Biochemist: The target is the Arf-GAP domain of human Arf-GAP with coiled-coil, ANK repeat and PH domain-containing protein 2.

Target sequence: ESALQRVQCIPGNASCCDCGLADPRWASINLGITLCIECSGIHRSLGVHFSKVRSLTLDTWEPELLKLMCELGNDVINRVYEANVEKMGIKKPQPGQRQEKEAYIRAKYVERKFVDKYSISL

Starting minibinder: MSKKEELKRVARFNFLIFLLQKLVAHLDKVEEMEEKGIDTKKLRKAFKKYMKDLRKEFEKFEKKIDQ

Folding the sequences together gives this model.
Amino acid sequence: ESALQRVQCIPGNASCCDCGLADPRWASINLGITLCIECSGIHRSLGVHFSKVRSLTLDTWEPELLKLMCELGNDVINRVYEANVEKMGIKKPQPGQRQEKEAYIRAKYVERKFVDKYSISL
Amino acid sequence: MSKKEELKRVARFNFLIFLLQKLVAHLDKVEEMEEKGIDTKKLRKAFKKYMKDLRKEFEKFEKKIDQ
């Protein structure tokens, strides 16, 4: 069973975590999410401190890292990172809306605007 | 679940994600050393151990999220 197949079968992972494009083939290994190619490129621009991108199809995966990817996933992560999106009236960007995706992804992961204010940061 | 308990779970989840980010940074350094031909066997063994420990912490957390 390929890394792509194992990871995509996790609830929420069949579509990009940030824009919903089907069949995401990239992952952020330090966030535990799946991403389409365009969102993965935006994540690379954030810097590895915020997001470390890896290919589900082209890269070799350490077994323990792959197991962790299967234990996290888009639904779990978005419960934290998009906790306040609906309350704030924020519209999640659609596939192809590159500028909107870039602004959303920075707000979500760098500025953490949608996370509950009482989250403990380290 | 009370609001306080939800905030504690979110805080622990963020802490575990922070630890994952640090562990991936360690992997990046190990990969840089390997590109230079440096022996990294001990460092990769440590990475494997820390990943296993972190997975166990996430497994405990995920069972509570599935409520």

All structures and binding outcomes here are computed predictions, with no experiments behind them.

The first round swaps binder A to L at position 11, L to N at 27 and E to P at 31. How would you describe the impact on binding?

Structural biologist: The starting design has no reliable placement on the target, so its contacts are unknown. The predicted impact is negative. The variant also fails to settle, so contacts offer no explanation, though proline may disrupt the first helix. The start remains our template, the design that receives the next swaps.

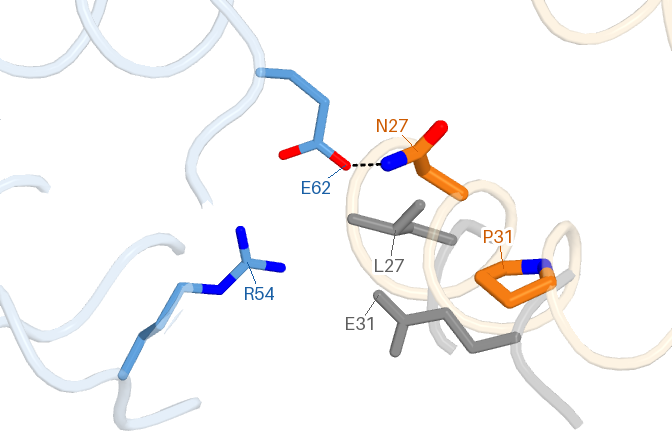
Binder L to N at 27 and E to P at 31 near target R54 and E62, with old side chains gray, new ones orange and target residues blue. Dashes in these pictures mark polar contacts in a single prediction; a bond that most other predictions lack is treated as absent in the text.

Biochemist: Are L to R at position 7, N to I at 14 and E to N at 62 expected to enhance or reduce affinity?

Structural biologist: Again, the old residues have no dependable contacts. The swaps are expected to enhance it greatly, giving a new template. Binder I14 brushes target S119 and L122, while R7 and N62 make no lasting contact. A more hydrophobic first helix may help docking, but no swap can be credited alone.

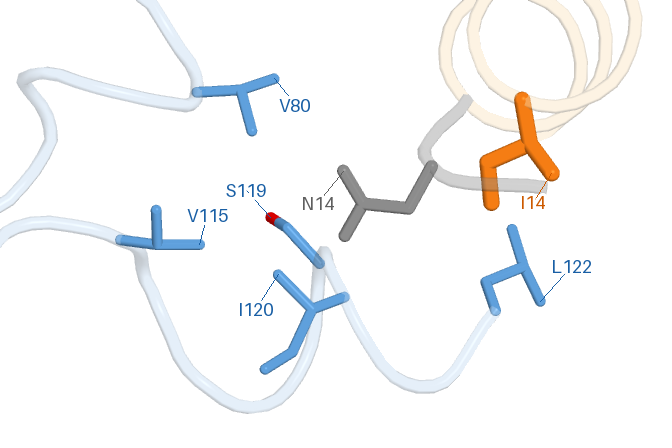
Binder N to I at 14, with target V80, V115, S119, I120 and L122.

Biochemist: How do L to Y at position 23 and M to R at 51 affect recognition?

Structural biologist: Binder L23 grazes target L65 and L68, and M51, in the second helix, rests on target E62. Predicted recognition suffers badly. R51 forms a salt bridge with target E62 and meets E64, but Y23 finds no stable partner. The binder shifts and its F13 leaves target L72, perhaps because tyrosine is too bulky there.

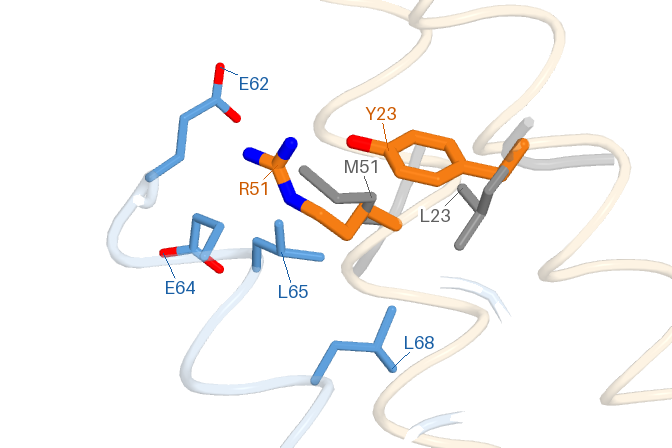
Binder M to R at 51 and L to Y at 23, old binder overlaid on the new pose, with target E62, E64, L65 and L68.

Biochemist: With L to E at position 16 and R to N at 55, does binding match, exceed or fall short of the template's?

Structural biologist: Binder L16 lies against target L68, E71 and L72, while R55 pairs with target E64 and touches K67. Predicted binding falls far short. E16 still reaches target L72 but sits near negatively charged E71, and N55 disengages. Charge repulsion and the lost salt bridge plausibly both contribute.

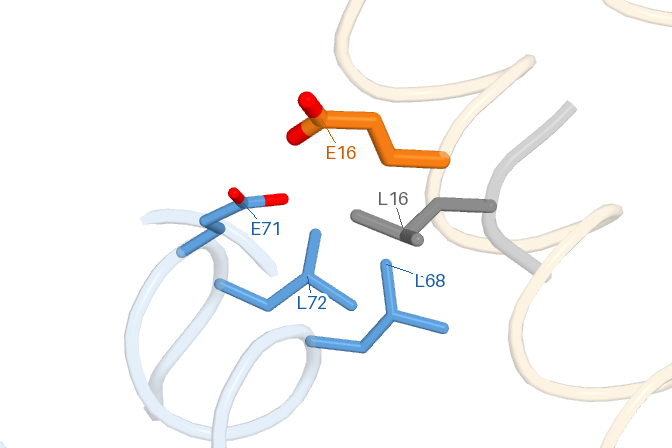
Binder L to E at 16, with target L68, E71 and L72.

Biochemist: What is the impact of Q to N at position 21, L to F at 27 and K to V at 52?

Structural biologist: Binder Q21 hydrogen-bonds to target N30 and the H49 backbone. Binder L27 touches target K52, and the binder's own K52 touches target E64. The predicted impact is probably negative. N21 preserves the hydrogen bonds and V52 still meets target E64, but F27 lies on target E62. The binder moves and its L16 loses target L68, which may be the cost.

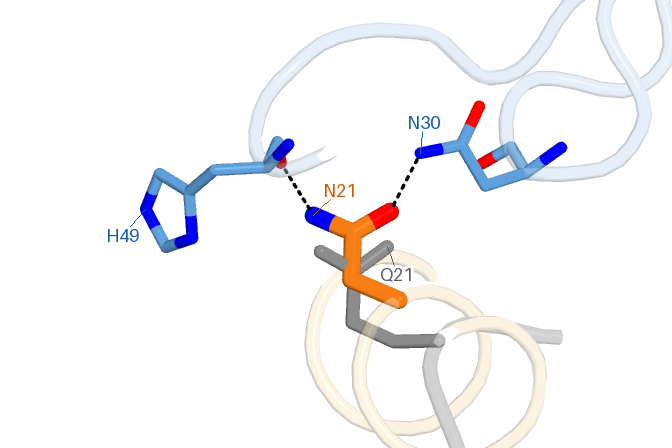
Binder Q to N at 21, with target N30 and H49.

Biochemist: Should V to F at position 10, L to F at 20 and R to Q at 55 raise or lower affinity?

Structural biologist: Binder V10 has no regular partner, L20 nestles against target N30 and L68, and R55 pairs with target E64. Affinity is expected to drop sharply. F10 reaches target R79 and V80, F20 adds target L72, and Q55 meets target K67, L68 and E71. But the E64 salt bridge disappears and binder F13 loses target L72, so the new rings may be displacing useful packing.

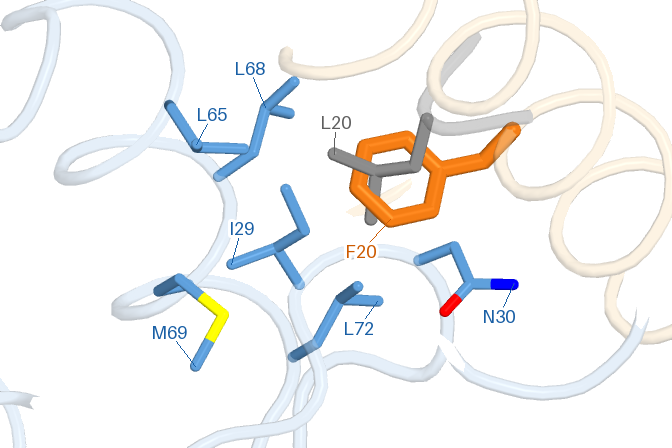
Binder L to F at 20, with target I29, N30, L65, L68, M69 and L72.

Biochemist: Help me understand recognition after R to D at position 9 and L to I at 27.

Structural biologist: Binder R9 leans on target R79 despite their shared charge, and L27 touches target K52. Modelled recognition suffers. D9 forms no lasting pair with R79, and I27 only skims target I29, K52 and R54. The likely trouble is a shift that lifts binder L16 off target L68, E71 and L72.

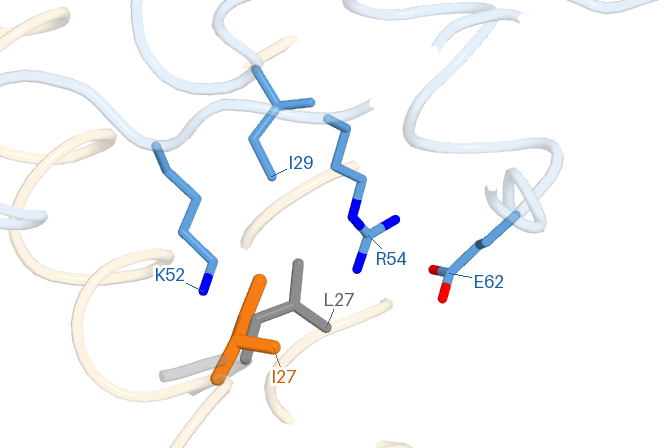
Binder L to I at 27, with target I29, K52, R54 and E62.

Biochemist: How does a variant with I to W at position 14, E to I at 31 and F to R at 58 compare with the template?

Structural biologist: Binder I14 brushes target S119 and L122, E31 forms a salt bridge with target K52, and F58 covers target L68 and E71. Predicted binding probably falls short. W14 contacts target V80, Y81, R112 and I120, hydrogen-bonding to the I120 backbone. I31 meets target E62, and R58 pairs with target E71. These gains may not repay losing the K52 bridge and binder F13's contact with target L72.

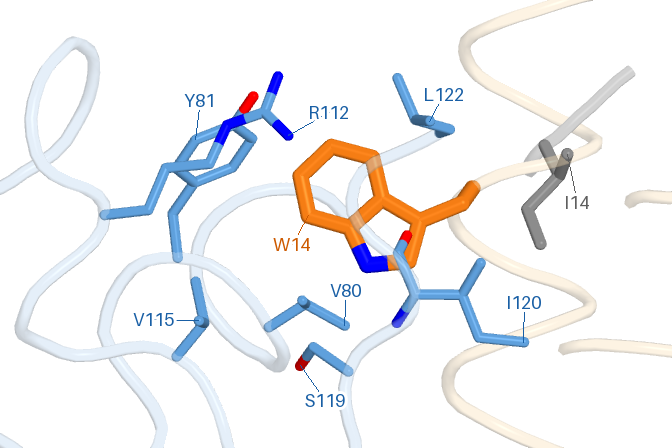
Binder I to W at 14, with target residues including V80, Y81, R112 and I120.

Biochemist: How would you describe the impact of R to L at position 9 and Q to N at 21?

Structural biologist: Binder R9 adjoins target R79, and Q21 bonds to target N30 and H49. The predicted impact is positive, and this becomes the template. N21 keeps those bonds, L9 has no steady partner, and the binder resettles with I14 on target Y81 and D28 on target K52, although L16 loses its packing. Relieving repulsion could help, but D9 also removed that charge and N21 appeared in a probable loss, so the cause is unclear.

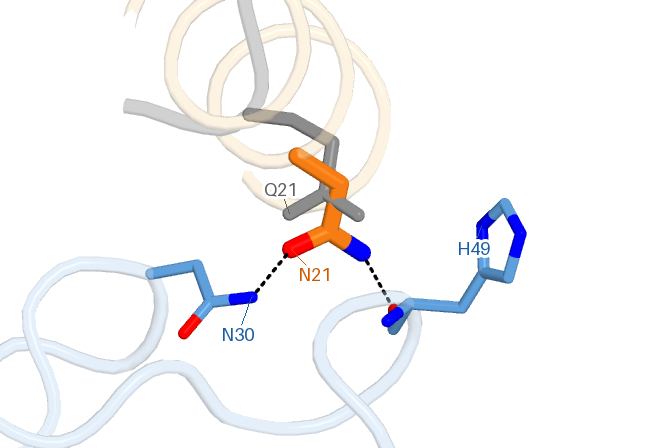
Binder Q to N at 21, with target N30 and H49.

Biochemist: Would I to E at position 14 and K to R at 48 enhance or reduce affinity?

Structural biologist: Binder I14 now sits on target V80 and Y81, and K48 on target E64. The pair is expected to reduce it. E14 only grazes target Y118 and S119, R48 disengages, and binder F13 loses target L72 and V76. Glutamate probably suits the hydrophobic surface around V80 poorly.

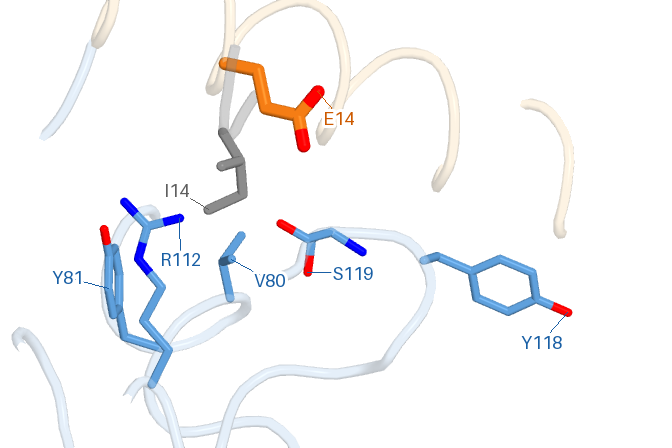
Binder I to E at 14, with target V80, Y81, R112, Y118 and S119.

Biochemist: What happens to recognition with I to Q at position 14, N to Q at 21 and L to A at 23?

Structural biologist: Binder I14 touches target V80 and Y81, N21 bonds to target N30 and H49, and L23 is now unengaged. Predicted recognition looks essentially the same, so the template stays. Q14 hydrogen-bonds to target Y81 and R112, perhaps compensating for lost packing. Q21 touches target N30 and keeps the H49 backbone bond, while A23 stays unengaged.

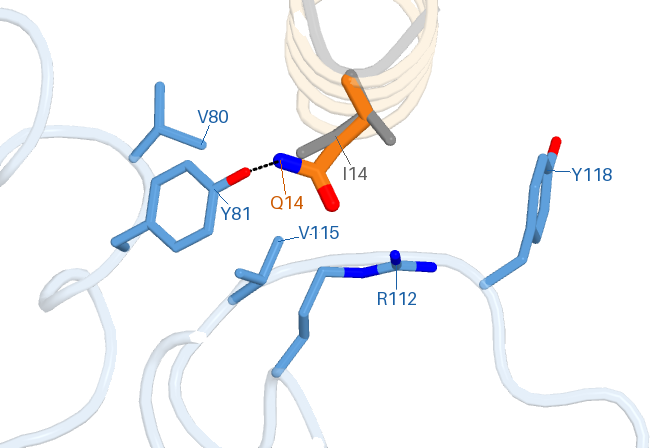
Binder I to Q at 14, with target V80, Y81, R112, V115 and Y118.

Biochemist: Does R to I at position 7 with I to R at 14 retain the template's binding, exceed it or fall short?

Structural biologist: Binder R7 forms a salt bridge with target D116 and lies on Y118, while I14 contacts target V80 and Y81. It is predicted to fall short. I7 keeps only Y118, and R14 approaches target R112. Trading an attractive charge pair for a repulsive one is a plausible cause.

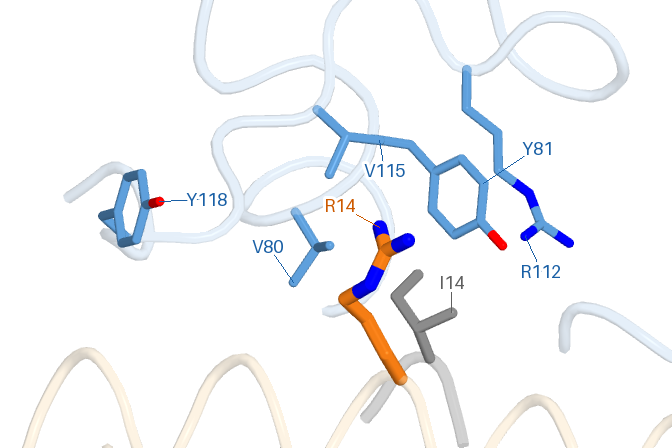
Binder I to R at 14, with target V80, Y81, R112, V115 and Y118.

Biochemist: What impact do R to L at position 7, A to K at 25 and R to K at 44 have?

Structural biologist: Binder R7 pairs with target D116, R44 pairs with target E62, and A25 has no consistent contact. The predicted impact is negligible, and the template is unchanged. L7 lies along target D116, K117 and Y118, K25 hydrogen-bonds to target H49, and K44 lets go. The new contacts may offset the lost salt bridges.

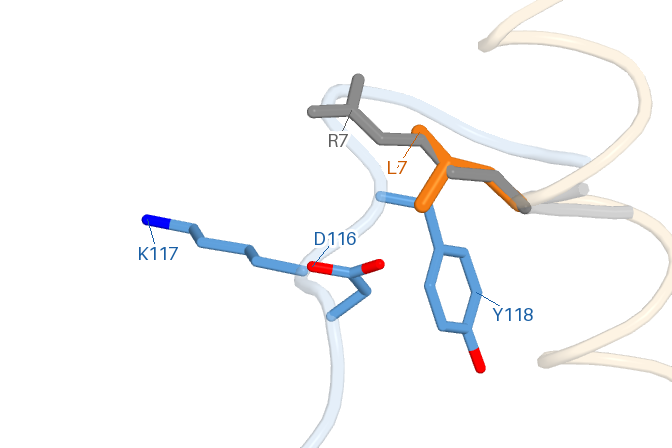
Binder R to L at 7, with target D116, K117 and Y118.

Biochemist: Are R to L at position 7, L to R at 9 and L to Q at 23 affinity-enhancing or affinity-reducing?

Structural biologist: Binder R7 engages target D116 and Y118, while L9 and L23 lack steady partners. They are expected to be enhancing, and this becomes the template. The binder shifts, leaving L7 free, R9 back beside target R79, and Q23 against target E64, L65 and L68. Binder L16 regains target E71 and L72, and I17 meets L72 too. Glutamine may suit this border between acidic and hydrophobic surface, though the round does not isolate it.

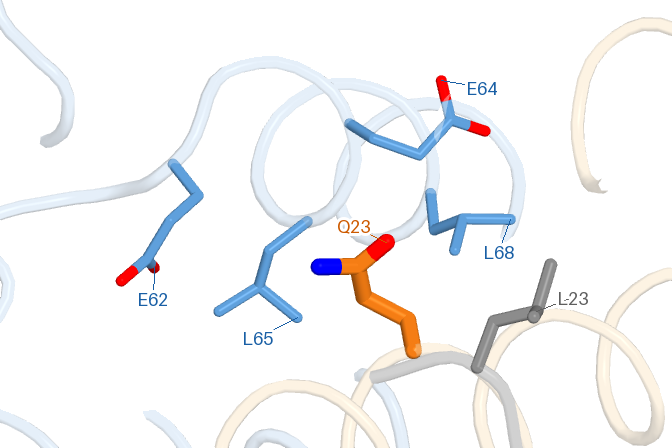
Binder L to Q at 23, old binder overlaid on the new pose, with target E62, E64, L65 and L68.

Biochemist: How is recognition affected by F to D at position 13, I to L at 14 and K to Q at 22?

Structural biologist: Binder F13 covers target V76, I77, V80 and L122, while I14 and K22 have no lasting contacts in this template. Modelled recognition is about the same, so the swaps are not kept. D13 still touches target V76 and forms a salt bridge with R79, possibly making up for the ring. L14 skims target Y118 and S119, and Q22 remains free.

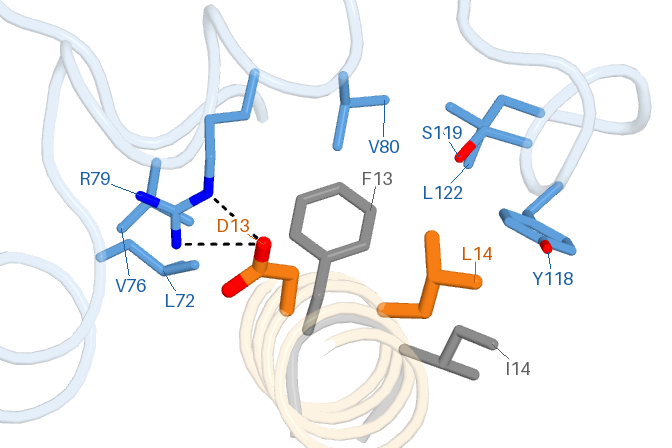
Binder F to D at 13 and I to L at 14, with target residues including V76, R79, V80, Y118 and S119.

Biochemist: Which design comes out best overall?

Structural biologist: The round fourteen template, predicted to bind far better than the start. It carries N to I at position 14, Q to N at 21, L to Q at 23 and E to N at 62, with positions 7 and 9 back to their original residues.

Its sequence is: MSKKEELKRVARFIFLIFLLNKQVAHLDKVEEMEEKGIDTKKLRKAFKKYMKDLRKEFEKFNKKIDQ

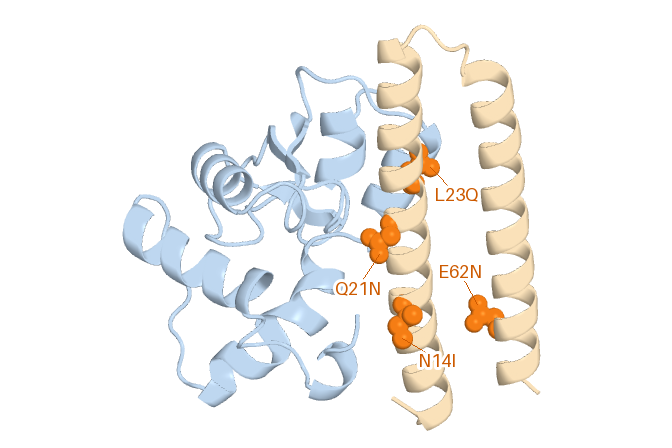
The final complex, with the target pale blue, the binder pale orange and side chains differing from the start as orange spheres.

Biochemist: What does this target want from a binder?

Structural biologist: The predictions favor a helix that lays aliphatic side chains over target L68 and L72. Binder L16, I17, L19 and L20 do this, with L20 and V24 reaching target I29 and N30. Binder position 13 can apparently use either a ring against target V76, I77 and V80 or an acid facing R79.

Around that core, they favor glutamine at binder position 23, L27 against target E62 and M51 against target E64. Complementary charges complete the interface, with binder D28 pairing with target K52, and binder R55 with target E64 and E71.

Because the swaps come in groups, the warnings are tentative. The predictions disfavor an acid at binder position 16, either charge at 14, proline at 31, removing R55, and aromatic rings at 20, 23 or probably 27. Extra local contacts often fail to improve predicted binding when the binder shifts and gives up packing elsewhere.